# Fitting a nanobody to the helical face of RnpM

The target was the RNase P modulator RnpM from Adlercreutzia, and the binder was a 112-residue nanobody. Every structure and binding outcome here was computed rather than measured.

Target sequence: MPIQTNKRQRTCISCGATREKGGLFRIVRPAEGPVAFDGSGRRSGRGAYVCSGACLAAARKTRKLERALRCKVTDEDYDRVLRELALAEASEQNEE

Starting nanobody: EVQLVESGGGLVQAGGSLRLSCVASGITISDHVLAWYRQPPGNERDWVATIIESLTIYADSVKGRFTVSRDNAKNTLYLQMNSLEPEDTATYYCWDKNRKIWGQGTLVTVSS

Co-folded model of the target and the binder:
């Protein structure tokens, strides 16, 4: 049985896919301020990961982001994070 | 069996308008992340616009001129292009992120 590599793999909260951290988009609960999209992957705070804007949109319906971050996530927070994630996602599509 | 088919391209004068359509068959696109891309002659494919649920986002080069929308009853994605410029000349493609499929493209030529 192959030994699973341990480096920086994370699981999408929506679909359960596992990727290296760079293969997923991170959403962070910072110590201060609202839930935010973490484009750098380096922001302090509890993180949650999704494959795409589609996965985030699906997670909204089941409140999986609130569960993963252990905080309330308002509709305004979702809209802002989804918009930022979709822009980042679009930029990655251009490189492929 | 699953297809995205673009149409509506053609020759248009600068300042003009066109509406592109992307009809999906073999899938339902109502909950999907859909996008428009364009490939200018001899260049890379560039992102134009994305629609997720009711959220729409646009590349800076087309903001205020292009509008993406969808009609779930017709299983169709639209791109309304206004105030066209010669730089908008490209083959336009629709993209379904959920299924990871491209359409075949429709050519838009904007003459000065």
């Amino acid at each position: 049985m192959p030994i699973q590599t341990n480096k920086r793999q994370r699981t999408c909260i929506s679909c359960g896919a596992t990727r290296e951290k760079g293969g997923l988009f991170r959403i962070v609960r910072p110590a201060e301020g609202p839930v935010a999209f973490d484009g750098s992957g380096r922001r302090s705070g509890r993180g949650a990961y999704v494959c795409s804007g589609a996965c985030l949109a699906a997670a909204r319906k089941t409140r999986k982001l609130e569960r993963a971050l252990r905080c309330k996530v308002t509709d305004e927070d979702y809209d802002r994070v989804l918009r930022e994630l979709a822009l980042a996602e679009a930029s990655e599509q251009n490189e492929e | 069996e699953v297809q995205l088919v673009e149409s509506g391209g053609g020759l248009v004068q600068a300042g003009g308008s066109l509406r592109l359509s992307c009809v999906a068959s073999g899938i339902t696109i109502s909950d999907h992340v859909l996008a428009w891309y364009r490939q200018p002659p001899g260049n890379e494919r560039d992102w134009v616009a994305t629609i997720i649920e009711s959220l729409t986002i646009y590349a800076d080069s087309v903001k205020g001129r292009f509008t993406v929308s969808r009609d779930n009853a017709k299983n169709t994605l639209y791109l309304q292009m206004n105030s066209l410029e010669p730089e908008d000349t490209a083959t336009y493609y629709c993209w379904d992120k959920n299924r990871k499929i491209w359409g075949q493209g429709t050519l838009v030529t904007v003459s000065s």

Numbering runs sequentially along each chain, without an antibody scheme. The starting design lay across a helical surface, mostly through CDR2: I52 rested on target L82, E53 on target A57, L55 on target L82 and R83, and I57 on target R83, A86 and L87. Framework W47 covered target L87 and A90, V33 in CDR1 met target A54, and K97 in CDR3 formed a salt bridge with target E89. Each mutant was compared with the parent sequence, meaning the best design up to that point.

## 1. V33T and L55R

The first mutant paired V33T with L55R, and the predicted call was reduced binding. Both substitutions put polar groups where aliphatic side chains had met the target. Arginine at 55 may have been unwelcome beside target R83, but no reliable pose emerged to show it. The starting design stayed.

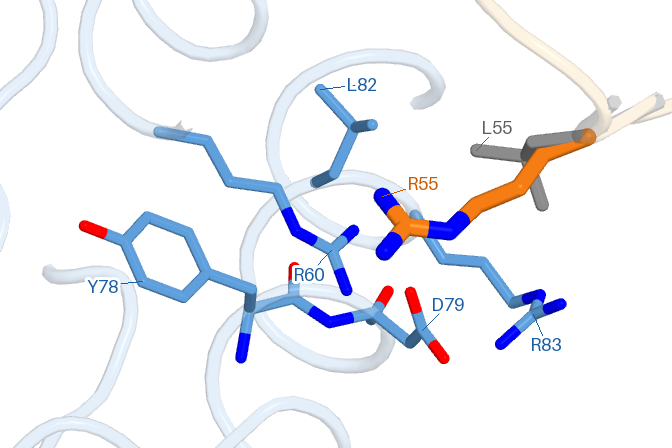
L55R laid onto the earlier pose near target L82 and R83, with the old side chain gray, the new one orange and target residues blue. In every panel, a dashed line is a polar contact in that particular model; only those that persist from model to model count as bonds in the text.

## 2. I52V and E53Y

The I52V and E53Y mutant was expected to be less able to bind the target. It shortened the side chain against target L82 and put an aromatic ring at the position facing target A57. The ring may have been too bulky, though the binder's placement was uncertain.

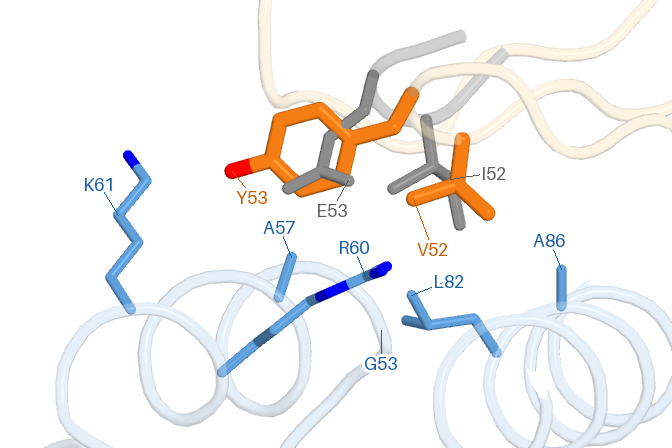
I52V and E53Y near target G53, A57, R60 and L82.

## 3. E53Q and L55H

For E53Q with L55H, the model returned impaired binding. Glutamine removed a charge near target A57, while histidine replaced the leucine on target L82 and R83 with a more polar ring. Poorer hydrophobic packing was plausible, but the new contacts could not be established.

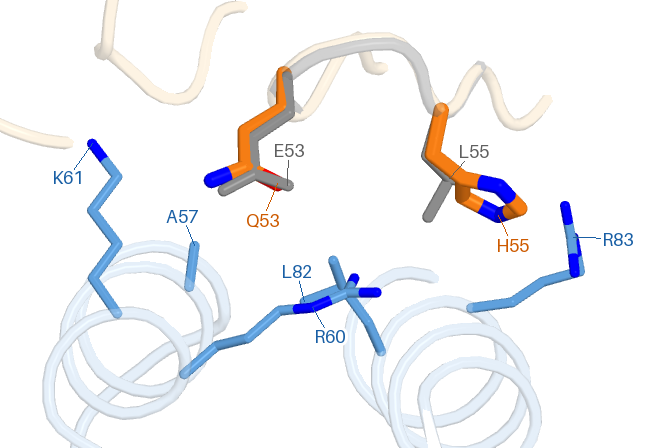
E53Q and L55H laid onto the earlier pose near target A57, R60, L82 and R83.

## 4. L55P and I57V

The L55P and I57V mutant was predicted to engage the target less strongly than the parent sequence did. The original pair had covered target L82, R83, A86 and L87. No dependable pose resulted; the smaller side chains probably offered less packing surface, and proline may have distorted CDR2.

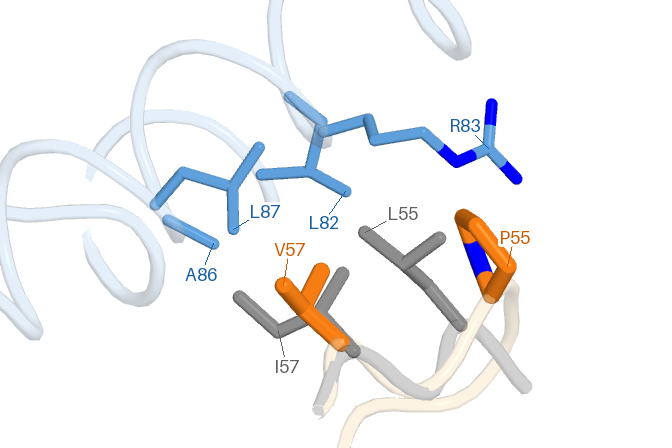
L55P and I57V laid onto the earlier pose beside target L82, R83, A86 and L87.

## 5. I57L and W95P

Next came I57L with W95P, and the prediction was enhanced binding. Leucine kept isoleucine's partners, target R83, A86 and L87, with its branch one carbon farther out. In CDR3, tryptophan had only grazed target Q93, and proline made no persistent contact. Either a better aliphatic fit or a reshaped CDR3 could have helped; the contacts did not say which. Both were carried forward.

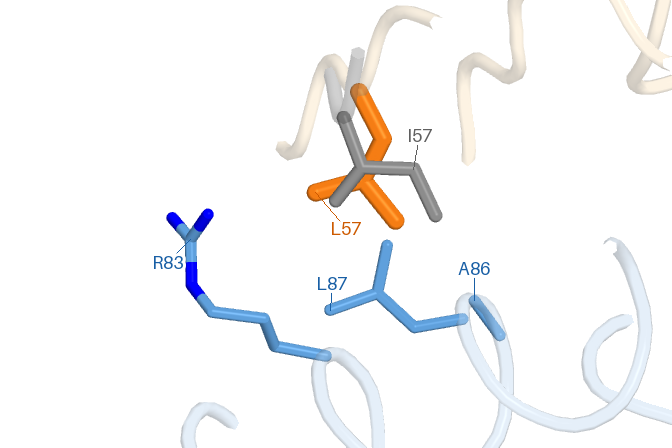
I57L beside target R83, A86 and L87.

## 6. L55F and L57M

L55F with L57M was predicted to leave the nanobody less able to bind. Phenylalanine kept target R83 but exchanged target L82 for D79, a poorer partner for a nonpolar ring. Methionine held target A86 and L87 but let go of R83. The two leucines apparently fitted this helix better, and they stayed.

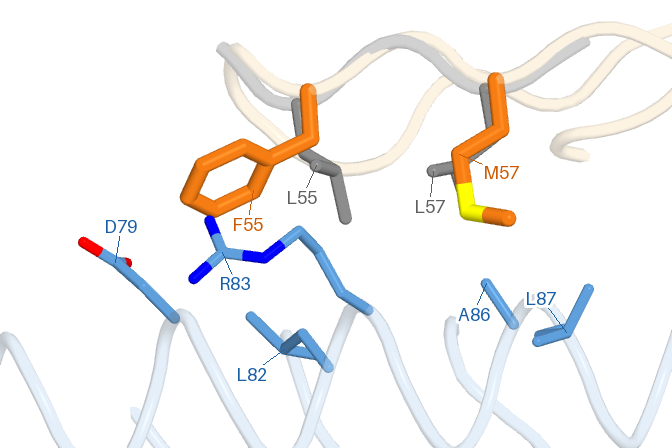
L55F and L57M with target D79, L82, R83, A86 and L87.

## 7. I52P and T56A

The model's verdict on I52P with T56A was severely impaired binding. Binder I52 had lain against target G53 and L82, whereas T56 had no lasting contact. Proline could have bent CDR2 away from that patch, although without a trustworthy pose this remained conjecture.

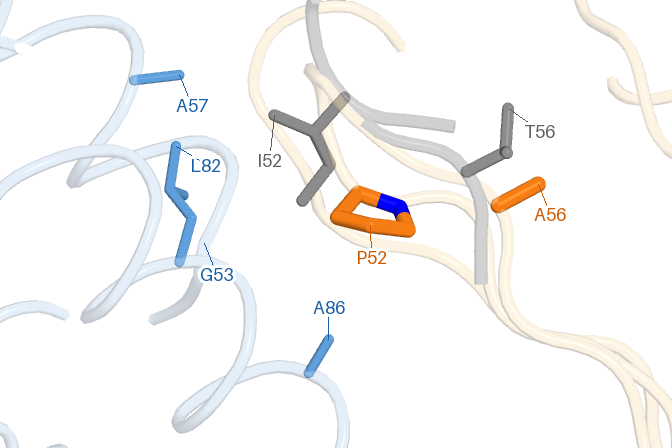
I52P and T56A near target G53, A57, L82 and A86.

## 8. E53L and L57I

With E53L and L57I, the modelled binder engaged the target far less strongly than the parent sequence did. Binder E53 had brushed target A57 and R60, so leucine may have removed a useful attraction to the arginine. Position 57 also regained its β-branch. The mutant could not be placed reliably, and the two effects were inseparable.

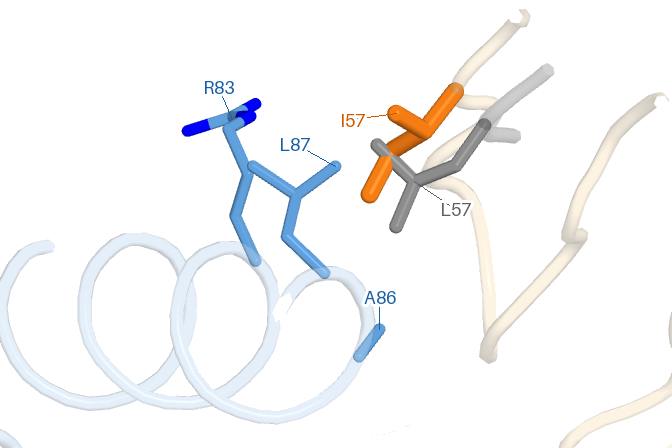
L57I next to target R83, A86 and L87.

## 9. I52V and E53D

I52V was then paired with E53D, and the predicted call was stronger binding. Valine preserved the packing on target G53 and L82. Where glutamate had only skimmed target A57 and R60, the shorter aspartate hydrogen-bonded to target Y78, suggesting a better-placed carboxylate. Since I52V had also appeared in mutant 2, its companion or the changed background probably mattered. Both substitutions entered the parent sequence.

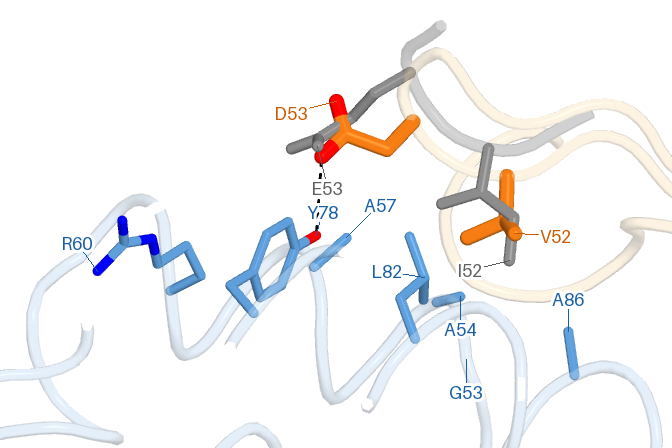
I52V and E53D among target G53, A57, R60, Y78 and L82.

## 10. V52S and L57I

The V52S and L57I mutant was expected to be far less able to bind. Serine put a small hydroxyl-bearing side chain where valine had covered target G53 and L82, and isoleucine reshaped the group facing target A86 and L87. Lost nonpolar packing seemed likely, though no clear pose supported it.

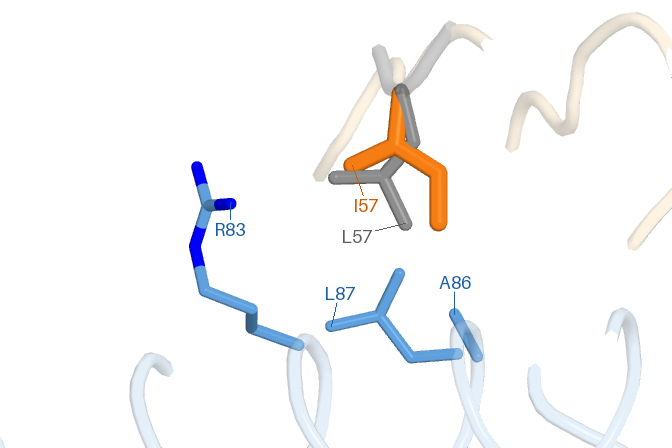
L57I laid onto the earlier pose beside target R83, A86 and L87.

## 11. T56P and N98D

Modelling T56P with N98D gave greatly impaired binding. In CDR3, N98 had rested on target C51, and aspartate added a charge there. Binder T56 made no stable contact, but proline might have displaced the leucines on either side of it. The pose was too uncertain to decide.

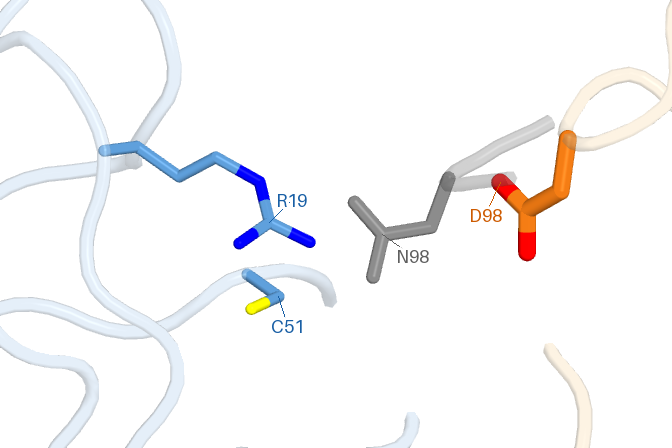
N98D near target R19 and C51.

## 12. H32N and V33T

The H32N and V33T mutant was computed to engage the target more strongly than the parent sequence did. Position 32 just grazed target A54 before and after. Binder V33 by now lacked a stable contact, whereas threonine, similar in shape but bearing a hydroxyl, hydrogen-bonded to the backbone of target G53 and A54 and to target E89, against which it also packed. Binder L34 lost its contact with target A54, and V52 gained one.

The new hydrogen bonds were the likeliest explanation, and both substitutions were kept. The loss with V33T in mutant 1 may therefore have reflected L55R or the earlier background.

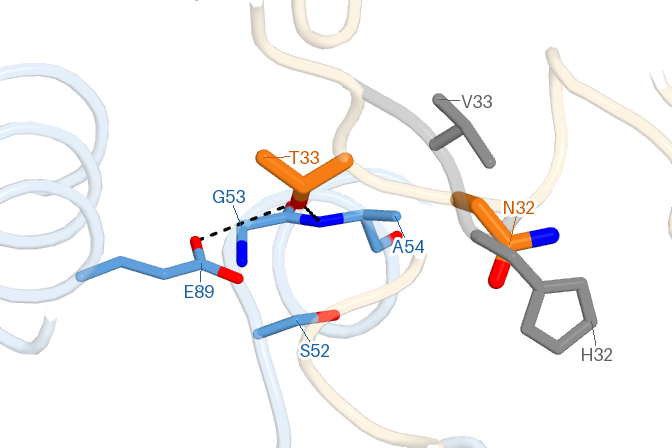
H32N and V33T near target S52, G53, A54 and E89, with the old binder laid onto the new pose.

## 13. D96G and K100H

In CDR3, D96G and K100H came next, with enhanced binding predicted. Glycine lightly touched target Q93, where aspartate had made no steady contact. Lysine had only brushed target E95 and E96, while histidine settled against E96. Framework Y37 also gained packing on target N94, and R45 hydrogen-bonded to that residue. Removing an acid may have eased the approach to the target's acidic C-terminus. The pair was carried forward.

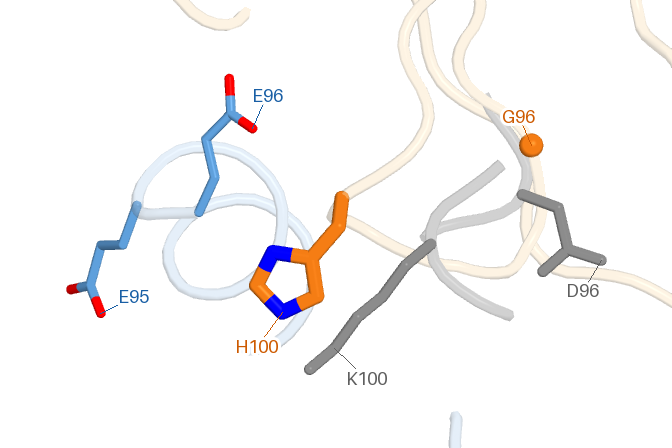
D96G and K100H with target E95 and E96.

## 14. T33Y and T50Y

T33Y with T50Y was predicted to leave the binder much less able to bind. Y33 leaned on target A54 but gave up threonine's hydrogen bonds. T50 had scarcely reached target A86 and A90; Y50 packed against target G53 and A86 and hydrogen-bonded to E89. The pose shifted, bringing binder R99 onto target E89 but costing framework contacts with target A90 and N94. The two rings seemed to make room by displacing the nanobody.

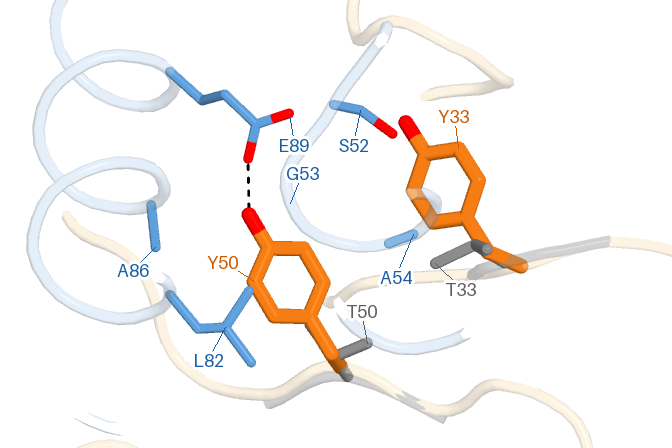
T33Y and T50Y near target G53, A54, A86 and E89, with the old binder laid onto the new pose.

## 15. L55F and L57Q

The model output for L55F with L57Q was sharply impaired binding. The leucines had covered target L82, R83 and L87, and their replacements yielded no credible pose. A polar amide probably suited that surface poorly, although phenylalanine, also present in mutant 6, may have contributed.

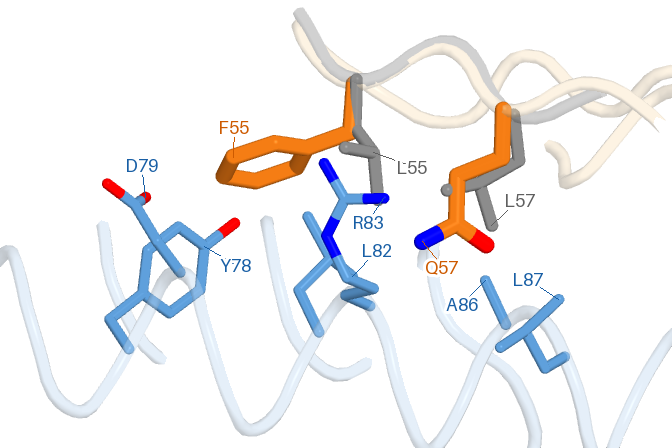
L55F and L57Q laid onto the earlier pose near target D79, L82, R83 and L87.

## 16. L57I and P95G

The L57I and P95G mutant was predicted to engage the target less strongly than the parent sequence did. Isoleucine kept target L87 but traded R83 for A86. Binder P95 had come to rest on target Q93, a contact glycine lost. Although binder K97 gained target E92, Y37 and R45 lost contacts with target N94, perhaps because a more flexible CDR3 supported that end of the interface less well. Neither substitution was kept.

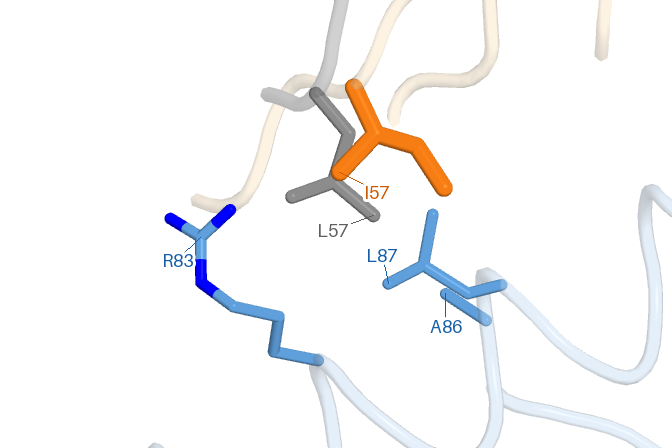
L57I alongside target R83, A86 and L87.

## What the target favored

Mutant 13 was the best design overall, with a confidently modelled interface and far better predicted binding than the start. It carried H32N, V33T, I52V, E53D, I57L, W95P, D96G and K100H.

Final nanobody: EVQLVESGGGLVQAGGSLRLSCVASGITISDNTLAWYRQPPGNERDWVATIVDSLTLYADSVKGRFTVSRDNAKNTLYLQMNSLEPEDTATYYCPGKNRHIWGQGTLVTVSS

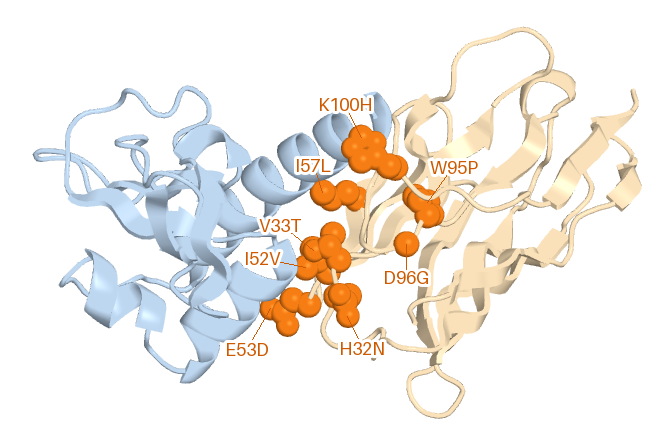
The whole final complex, with the target pale blue, the binder pale orange and side chains that differ from the start as orange spheres.

Because substitutions came in pairs, preferences at single positions remained inferences. The predictions favored an aliphatic CDR2, with V52 on target G53, A54 and L82, and leucines at 55 and 57 across target L82, R83 and L87. Framework W47 extended that patch to target A90. Beside it they favored short polar side chains: D53 hydrogen-bonded to target Y78, and T33 bridging target E89 and the A54 backbone. At the target's C-terminal end, binder Y37 and R45 held target N94, binder P95, R99 and W102 met target Q93, and H100, introduced with G96, lay on target E96.

The predictions went against every mutant that replaced L55 or moved away from L57, and against those with proline in CDR2, serine at 52, an uncharged residue at 53, or tyrosines at both 33 and 50. Overall, they favored compact hydrophobic side chains on the helices, flanked by short hydrogen-bonding ones.